Mutating a minibinder against a Bacteroidota nucleotidyl transferase domain protein

The target is a polymerase nucleotidyl transferase domain-containing protein from Bacteroidota.

Target sequence: MSRQEVEHIILNFLKSYNMKRIGIFGSYARNENNQDSDIDILVKFKNTPSLLQLIKIENELSEKLGFKVDLITEGSLKNKRIKEQIKNDLKIIYYA

Starting binder: SEFFNVSDAGFEEFRELFFADPAKIDKAIEMFEGEFDGMYDRMSPQDINLYHNLMGKMLALQAEIRAAQ

Modelled complex:
């Protein structure tokens, strides 16, 4: 599956959730991933769903992609250094 | 804030997901705490109570999952 196909699946799936931003980061975004790597996705919703709905979204997206997805909300990141590290890797694939 | 507002019935629906992937409860707890820390100054007393109630349920489930492994 191409990276463009992966991004399209992510976009098509998440577009129904009133997104502000979607980005990919980590080893997948750096082209350093292997078959055991997660796809790290950073999201900002206009209205954040419940935590348990976020877990459901993560699982459904993992099933559609065939990769383990690690879905992280921007609001859950509190460590400024980690936020900057993610920002350096981040490939924005949607911005409202 | 809907992020902290999870019904008892909604929580029971996700037990199978957490048992199927035990690492998800660990992540859920971490993310939940991070969102709480960022929102605390803007939360009503009611929202703070919702947070503590759901966090208690998640910690109890985490212990249950760990005991089953």
């Amino acid at each position: 599956m191409s990276r463009q196909e992966v991004e399209h699946i992510i976009l098509n799936f998440l577009k129904s959730y009133n997104m502000k931003r979607i980005g990919i980061f980590g080893s997948y975004a750096r082209n350093e991933n292997n078959q055991d790597s997660d796809i790290d996705i950073l999201v900002k919703f206009k209205n954040t769903p419940s935590l348990l709905q976020l877990i459901k979204i993560e699982n459904e997206l993992s099933e559609k992609l065939g990769f383990k997805v690690d879905l992280i909300t921007e609001g859950s990141l509190k460590n400024k250094r980690i936020k900057e590290q993610i920002k350096n890797d981040l490939k924005i694939i949607y911005y409202a | 804030s809907e992020f902290f507002n999870v019904s008892d019935a909604g929580f029971e629906e996700f037990r199978e997901l957490f048992f199927a992937d035990p690492a998800k409860i660990d992540k859920a707890i971490e993310m939940f705490e991070g969102e709480f820390d960022g929102m605390y100054d803007r939360m009503s007393p009611q929202d703070i109570n919702l947070y503590h109630n759901l966090m208690g349920k998640m910690l109890a489930l985490q212990a249950e999952i760990r005991a089953a492994q």

All structures and outcomes here are computed predictions, not measurements, and real binding may differ.

If the binder is given leucine in place of Gly10, in its first helix, it is expected to bind about the same. Glycine only grazes the target's Leu52, while leucine rests against it. The extra hydrophobic contact brings no clear benefit, so the starting binder remains the working design.

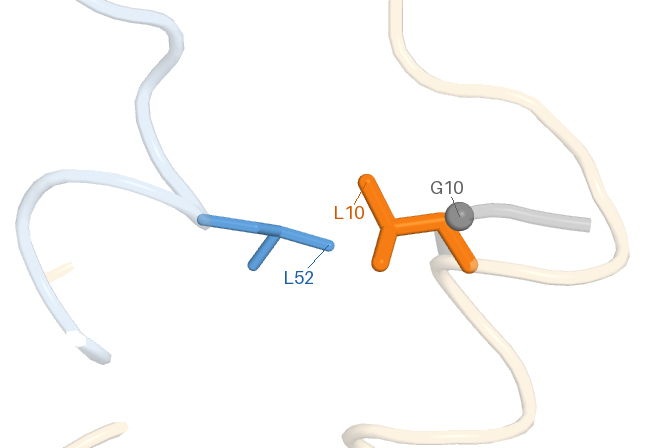
Leucine (orange) in place of the binder's Gly10 (gray), with the target's Leu52 (blue). Each close-up shows one of several predicted models, with close polar atoms joined by dashes; a bond that most other predictions lack is treated as absent in the text.

In simulations, the candidate with arginine in place of Lys27, in the second helix, is predicted to bind about as favorably as the working design. Both positive side chains form salt bridges with the target's Glu58 and Asp70. Arginine trades a hydrogen bond to the backbone of target Leu71 for packing against Asp70. Lysine stays.

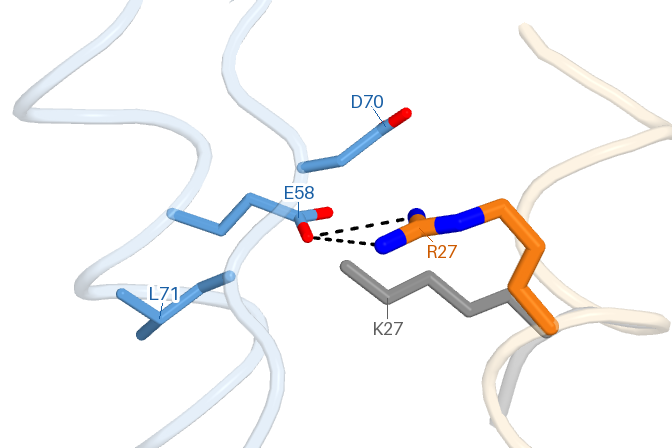
Arginine in place of Lys27, with target Glu58, Asp70 and Leu71.

Next is isoleucine in place of Leu17, in the first helix, which is predicted to roughly match the working design. A glancing contact with the target's Asn59 gives way to packing against its Ile55. That is a natural hydrophobic pairing, but not enough to change the working design.

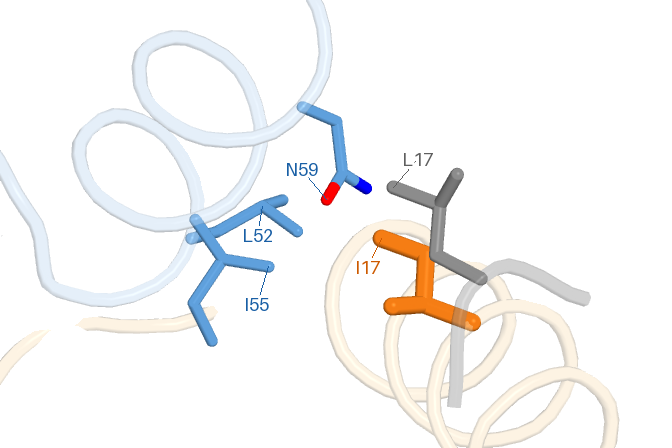
Isoleucine in place of Leu17, with target Leu52, Ile55 and Asn59.

With glutamine in place of Phe3 and tyrosine in place of Lys27, the modelled complex appears far less stable. Phe3, in the binder's opening loop, had nestled against the target's Thr48, Leu51 and Leu54, sharing a backbone hydrogen bond with Leu51. Neither new residue can be placed reliably. Losing that hydrophobic ring is a plausible cause, though tyrosine could also be responsible. Both mutations are dropped.

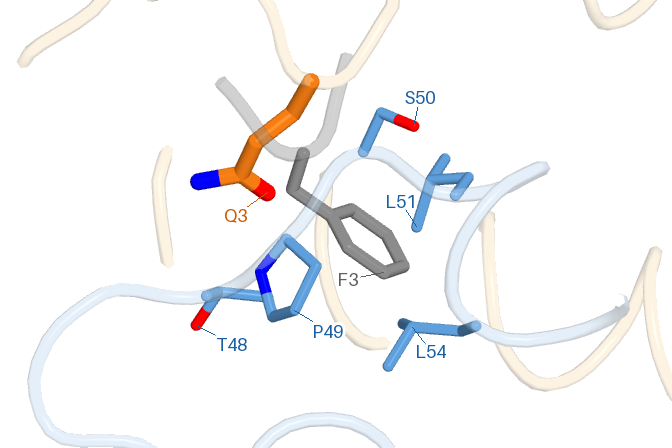
Glutamine in place of Phe3, with target Thr48, Leu51 and Leu54.

After asparagine goes in place of Met31 and threonine in place of Gly34, both in the second helix, the binder is expected to hold on far more loosely. Met31 had leaned on the target's Ser76, and Gly34 had skimmed its Gly75, Ser76 and Lys78. The new arrangement is uncertain, so lost packing and crowding are only guesses. Neither mutation is kept.

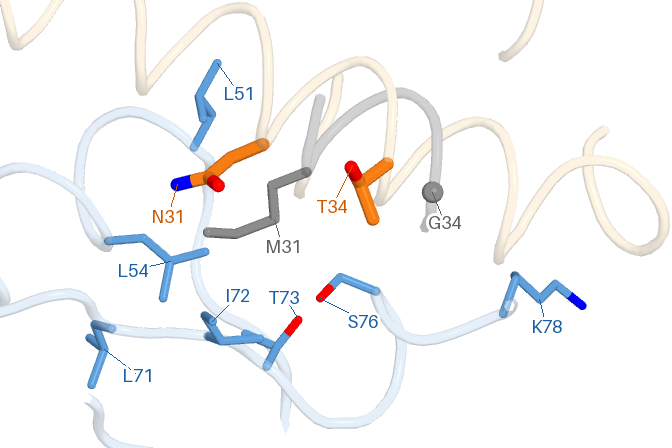
Asparagine in place of Met31 and threonine in place of Gly34, with target residues including Thr73, Ser76 and Lys78.

Here is the prediction for methionine in place of Phe11 and asparagine in place of Lys24: binding is down. Phe11, in the first helix, had no lasting target contact, while Lys24, in the second, made a salt bridge to target Glu58 and a hydrogen bond to target Asn59. Neutral asparagine cannot form that bridge, but neither replacement is placed with confidence, so the cause stays open. The working design stands.

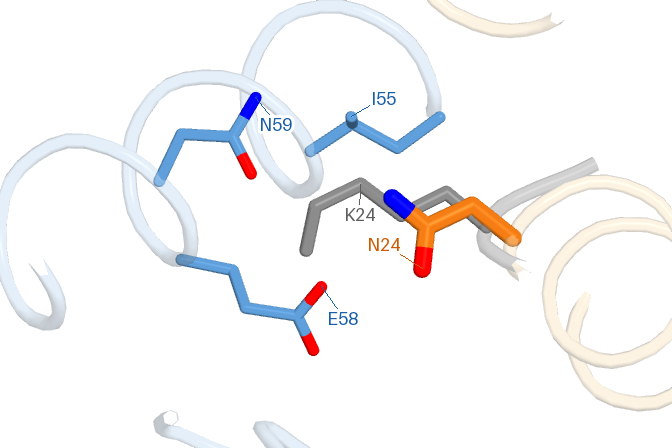
Asparagine in place of Lys24, with target Ile55, Glu58 and Asn59.

Given leucine in place of Phe14, in the first helix, the binder is predicted to bind far better. Phenylalanine lay against the target's Leu52, whereas leucine reaches both Leu51 and Leu52. A smaller, nonaromatic side chain may let the helix settle more comfortably on this hydrophobic patch. This candidate becomes the working design.

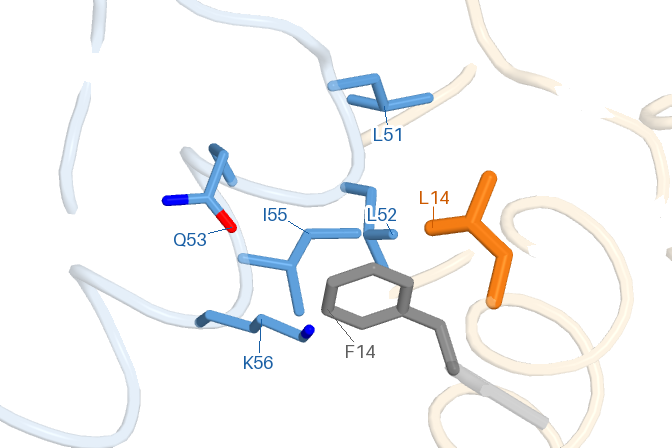
Leucine in place of Phe14, with target Leu51, Leu52 and Ile55.

In simulations, the candidate with phenylalanine in place of Glu13 and serine in place of Ala28 shows far less favorable predicted binding. In the first helix, phenylalanine touches the target's Leu52 and Lys56 but forfeits glutamate's salt bridge to Lys56. In the second, polar serine only brushes target Leu51, where alanine had packed. The binder's Leu14 also shifts from target Leu51 to Ile55. Either mutation could be at fault, and neither is kept.

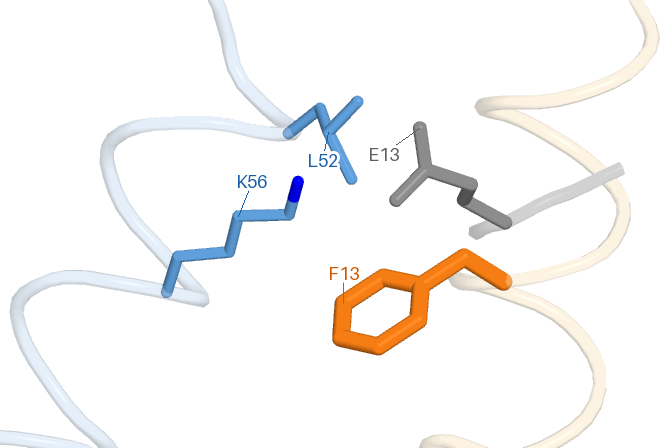
Phenylalanine in place of Glu13, with target Leu52 and Lys56.

The next candidate carries tryptophan in place of both Lys27 and Phe32, in the second helix, and is predicted to fall far short of the working design. Trp27 abandons the salt bridges for the target's Leu51 and Ile55, Trp32 stays on Leu51, and Met58 in the binder's third helix loses touch with that leucine. Two bulky rings may overcrowd the site. The pair is set aside.

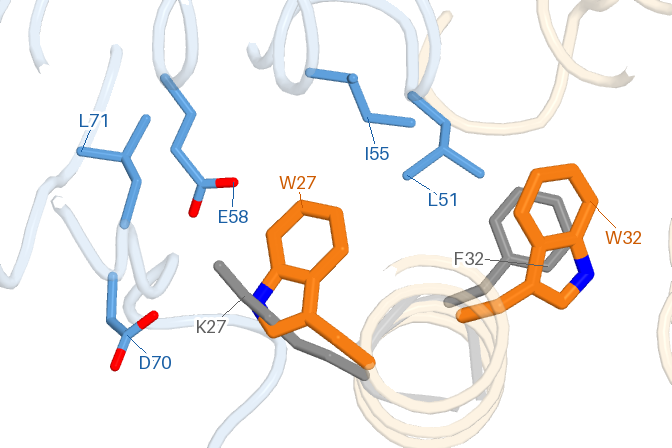
Tryptophan in place of Lys27 and Phe32, with target Leu51, Ile55, Glu58 and Asp70.

Carrying isoleucine in place of Leu17 and histidine in place of Gly38, the binder forms a modelled complex that appears more stable. Its residue 17 now meets target Ile55 with either side chain. In the second helix, histidine settles against target Gly75, where glycine had only grazed target Lys78. The binder's Leu14 lets go of target Leu51. Covering Gly75 may help, but isoleucine was tried alone only before Leu14 arrived, so the credit cannot be divided. Both join the working design.

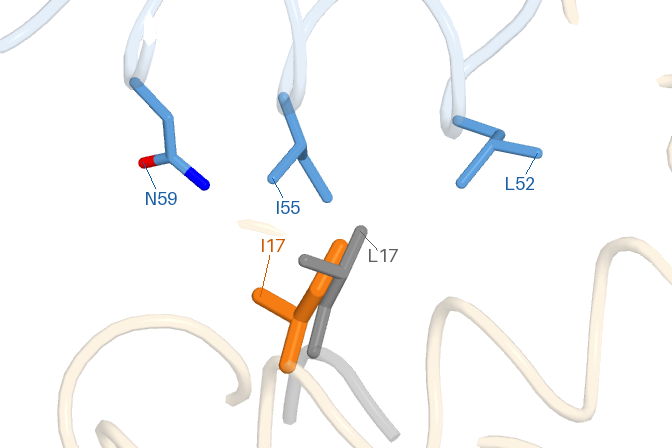
Isoleucine in place of Leu17, with target Leu52, Ile55 and Asn59.

After threonine goes in place of His38 and tryptophan in place of neighboring Met39, the binder's predicted grip is far looser. Threonine loses the contact with target Gly75. Tryptophan presses on the target's Thr48 and Pro49 and hydrogen bonds to the backbone of Thr48, a residue methionine hardly reached. Meanwhile the binder's Phe3 loses its packing and backbone bond with target Leu51, suggesting that the new contacts displace more useful ones. Both mutations are dropped.

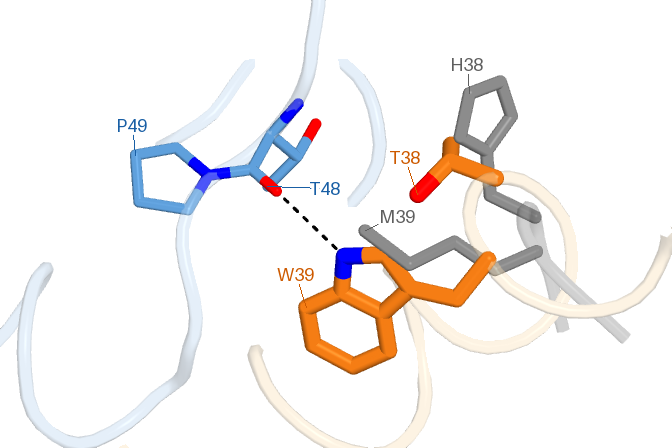
Threonine in place of His38 and tryptophan in place of Met39, with target Thr48 and Pro49 and the old binder overlaid on the new pose.

The computed call for glycine in place of Lys27 is that binding is about flat. The salt bridges to target Glu58 and Asp70 vanish, along with the hydrogen bond to target Leu71, while the binder's Leu14 picks up target Ile55. Those charge pairs may be worth little overall, as often happens when water competes for them. Lysine remains in the working design.

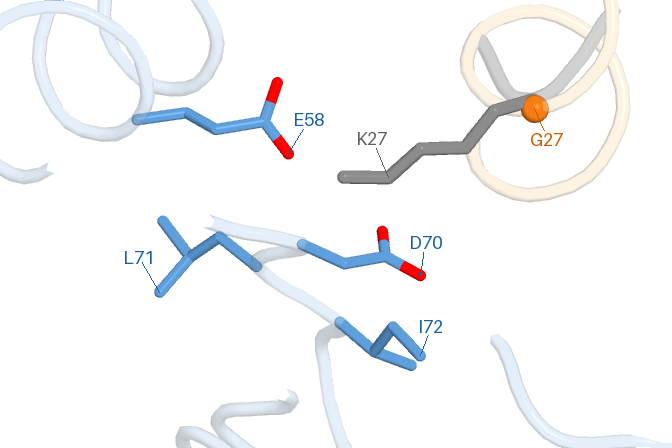
Glycine in place of Lys27, with target Glu58, Asp70 and Leu71.

If the binder receives leucine in place of Phe32 and aspartate in place of Glu33, it is predicted to bind better. These second-helix positions keep their roles with smaller side chains: leucine sits against target Leu51, and aspartate pairs with target Lys78. Contact with target Leu54 passes from the binder's Phe3 to its Met31. The fit may be snugger, though the contacts do not show which mutation matters. Both are carried forward.

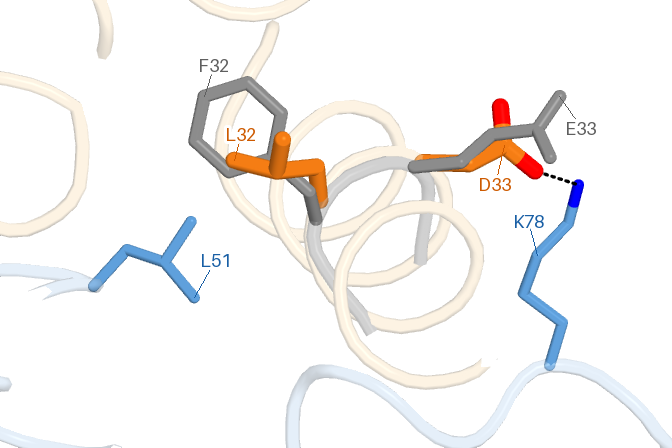
Leucine in place of Phe32 and aspartate in place of Glu33, with target Leu51 and Lys78.

From the simulations, the candidate with asparagine in place of His38 is expected to bind about as well as the working design. Asparagine covers the target's Gly75 as histidine does, which suggests that this contact needs no ring. Histidine stays.

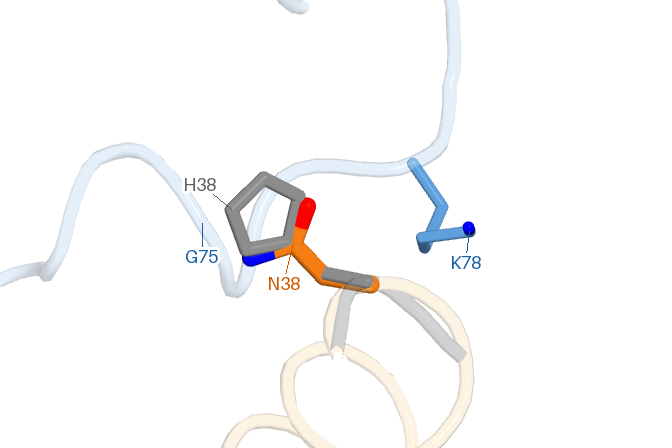
Asparagine in place of His38, with target Gly75 and Lys78.

Next comes methionine in place of Leu14, which is predicted to be on a par with the working design. The flexible chain reaches beyond target Leu52 to Leu51 and Ile55, but the binder's Met31 and Met58 lose target Leu54 and Leu51, respectively. The gains and losses may cancel, and leucine is retained.

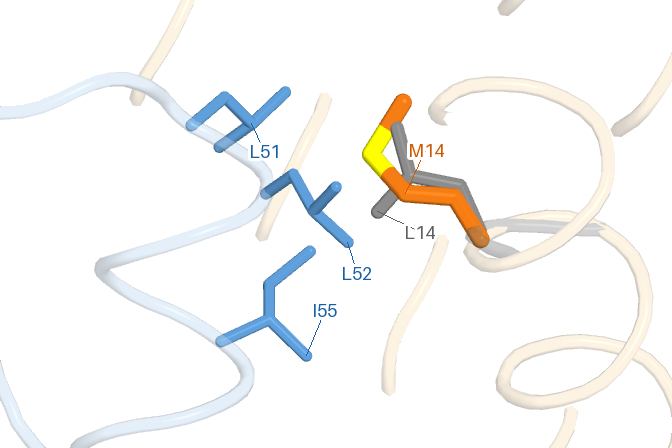
Methionine in place of Leu14, with target Leu51, Leu52 and Ile55.

With lysine in place of Phe19 and asparagine in place of His38, the modelled complex appears about as stable as before. Position 19, in the binder's first helix, makes no persistent target contact either way, and asparagine again meets target Gly75. The binder's Ala28 slips off target Leu51 at no evident cost. The working design is unchanged.

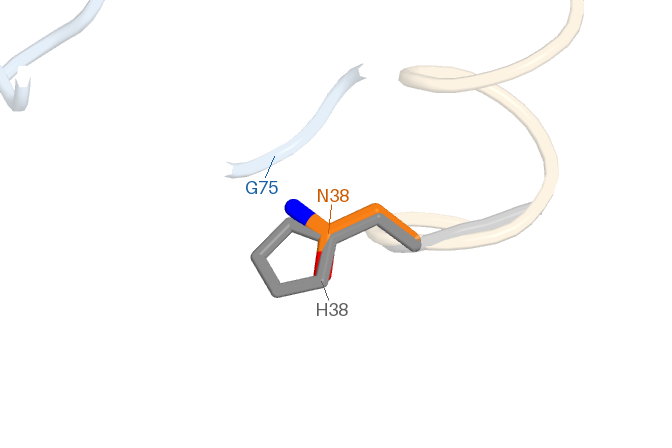
Asparagine in place of His38, with target Gly75.

The best design overall carries Leu14, Ile17, Leu32, Asp33 and His38. It is predicted to bind far better than the starting binder, with a confidently modelled interface.

Final binder: SEFFNVSDAGFEELREIFFADPAKIDKAIEMLDGEFDHMYDRMSPQDINLYHNLMGKMLALQAEIRAAQ

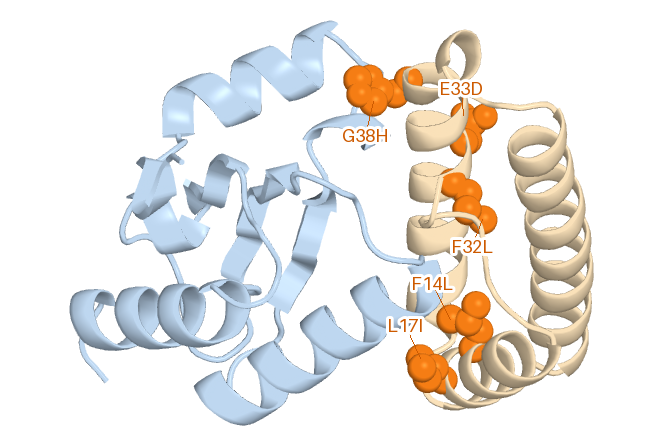
The final complex, with the target pale blue, the binder pale orange and side chains that differ from the start as orange spheres.

The predictions favor a binder that surrounds the target's helical Leu51, Leu52, Leu54 and Ile55 with well-fitted hydrophobic side chains. Here the binder's Phe3, Leu14, Ile17, Phe18, Ala28, Met31, Leu32 and Met58 do that job, with Phe3 adding a backbone hydrogen bond. The clearest preference is at position 14, where leucine far outdoes phenylalanine and methionine serves about as well as leucine.

Around that core, the favored binder is polar. Its Glu13 pairs with target Lys56, Lys24 with target Glu58, and Asp33 and Asp37 with target Lys78. Its Glu35 hydrogen bonds to target Thr73, and histidine or asparagine at 38 covers target Gly75. Binder position 27 accepts lysine, arginine or even glycine, so a visible salt bridge need not be an important one.

The predictions argue against large aromatics at binder positions 13, 27 and 39, tryptophan at 32, polar replacements at 3, 28 and 31, threonine at 34 or 38, and replacing Phe11 together with Lys24. All these warnings come from paired mutations, so no single change is proven costly. Overall, the modelled complexes favor a close fit over added bulk.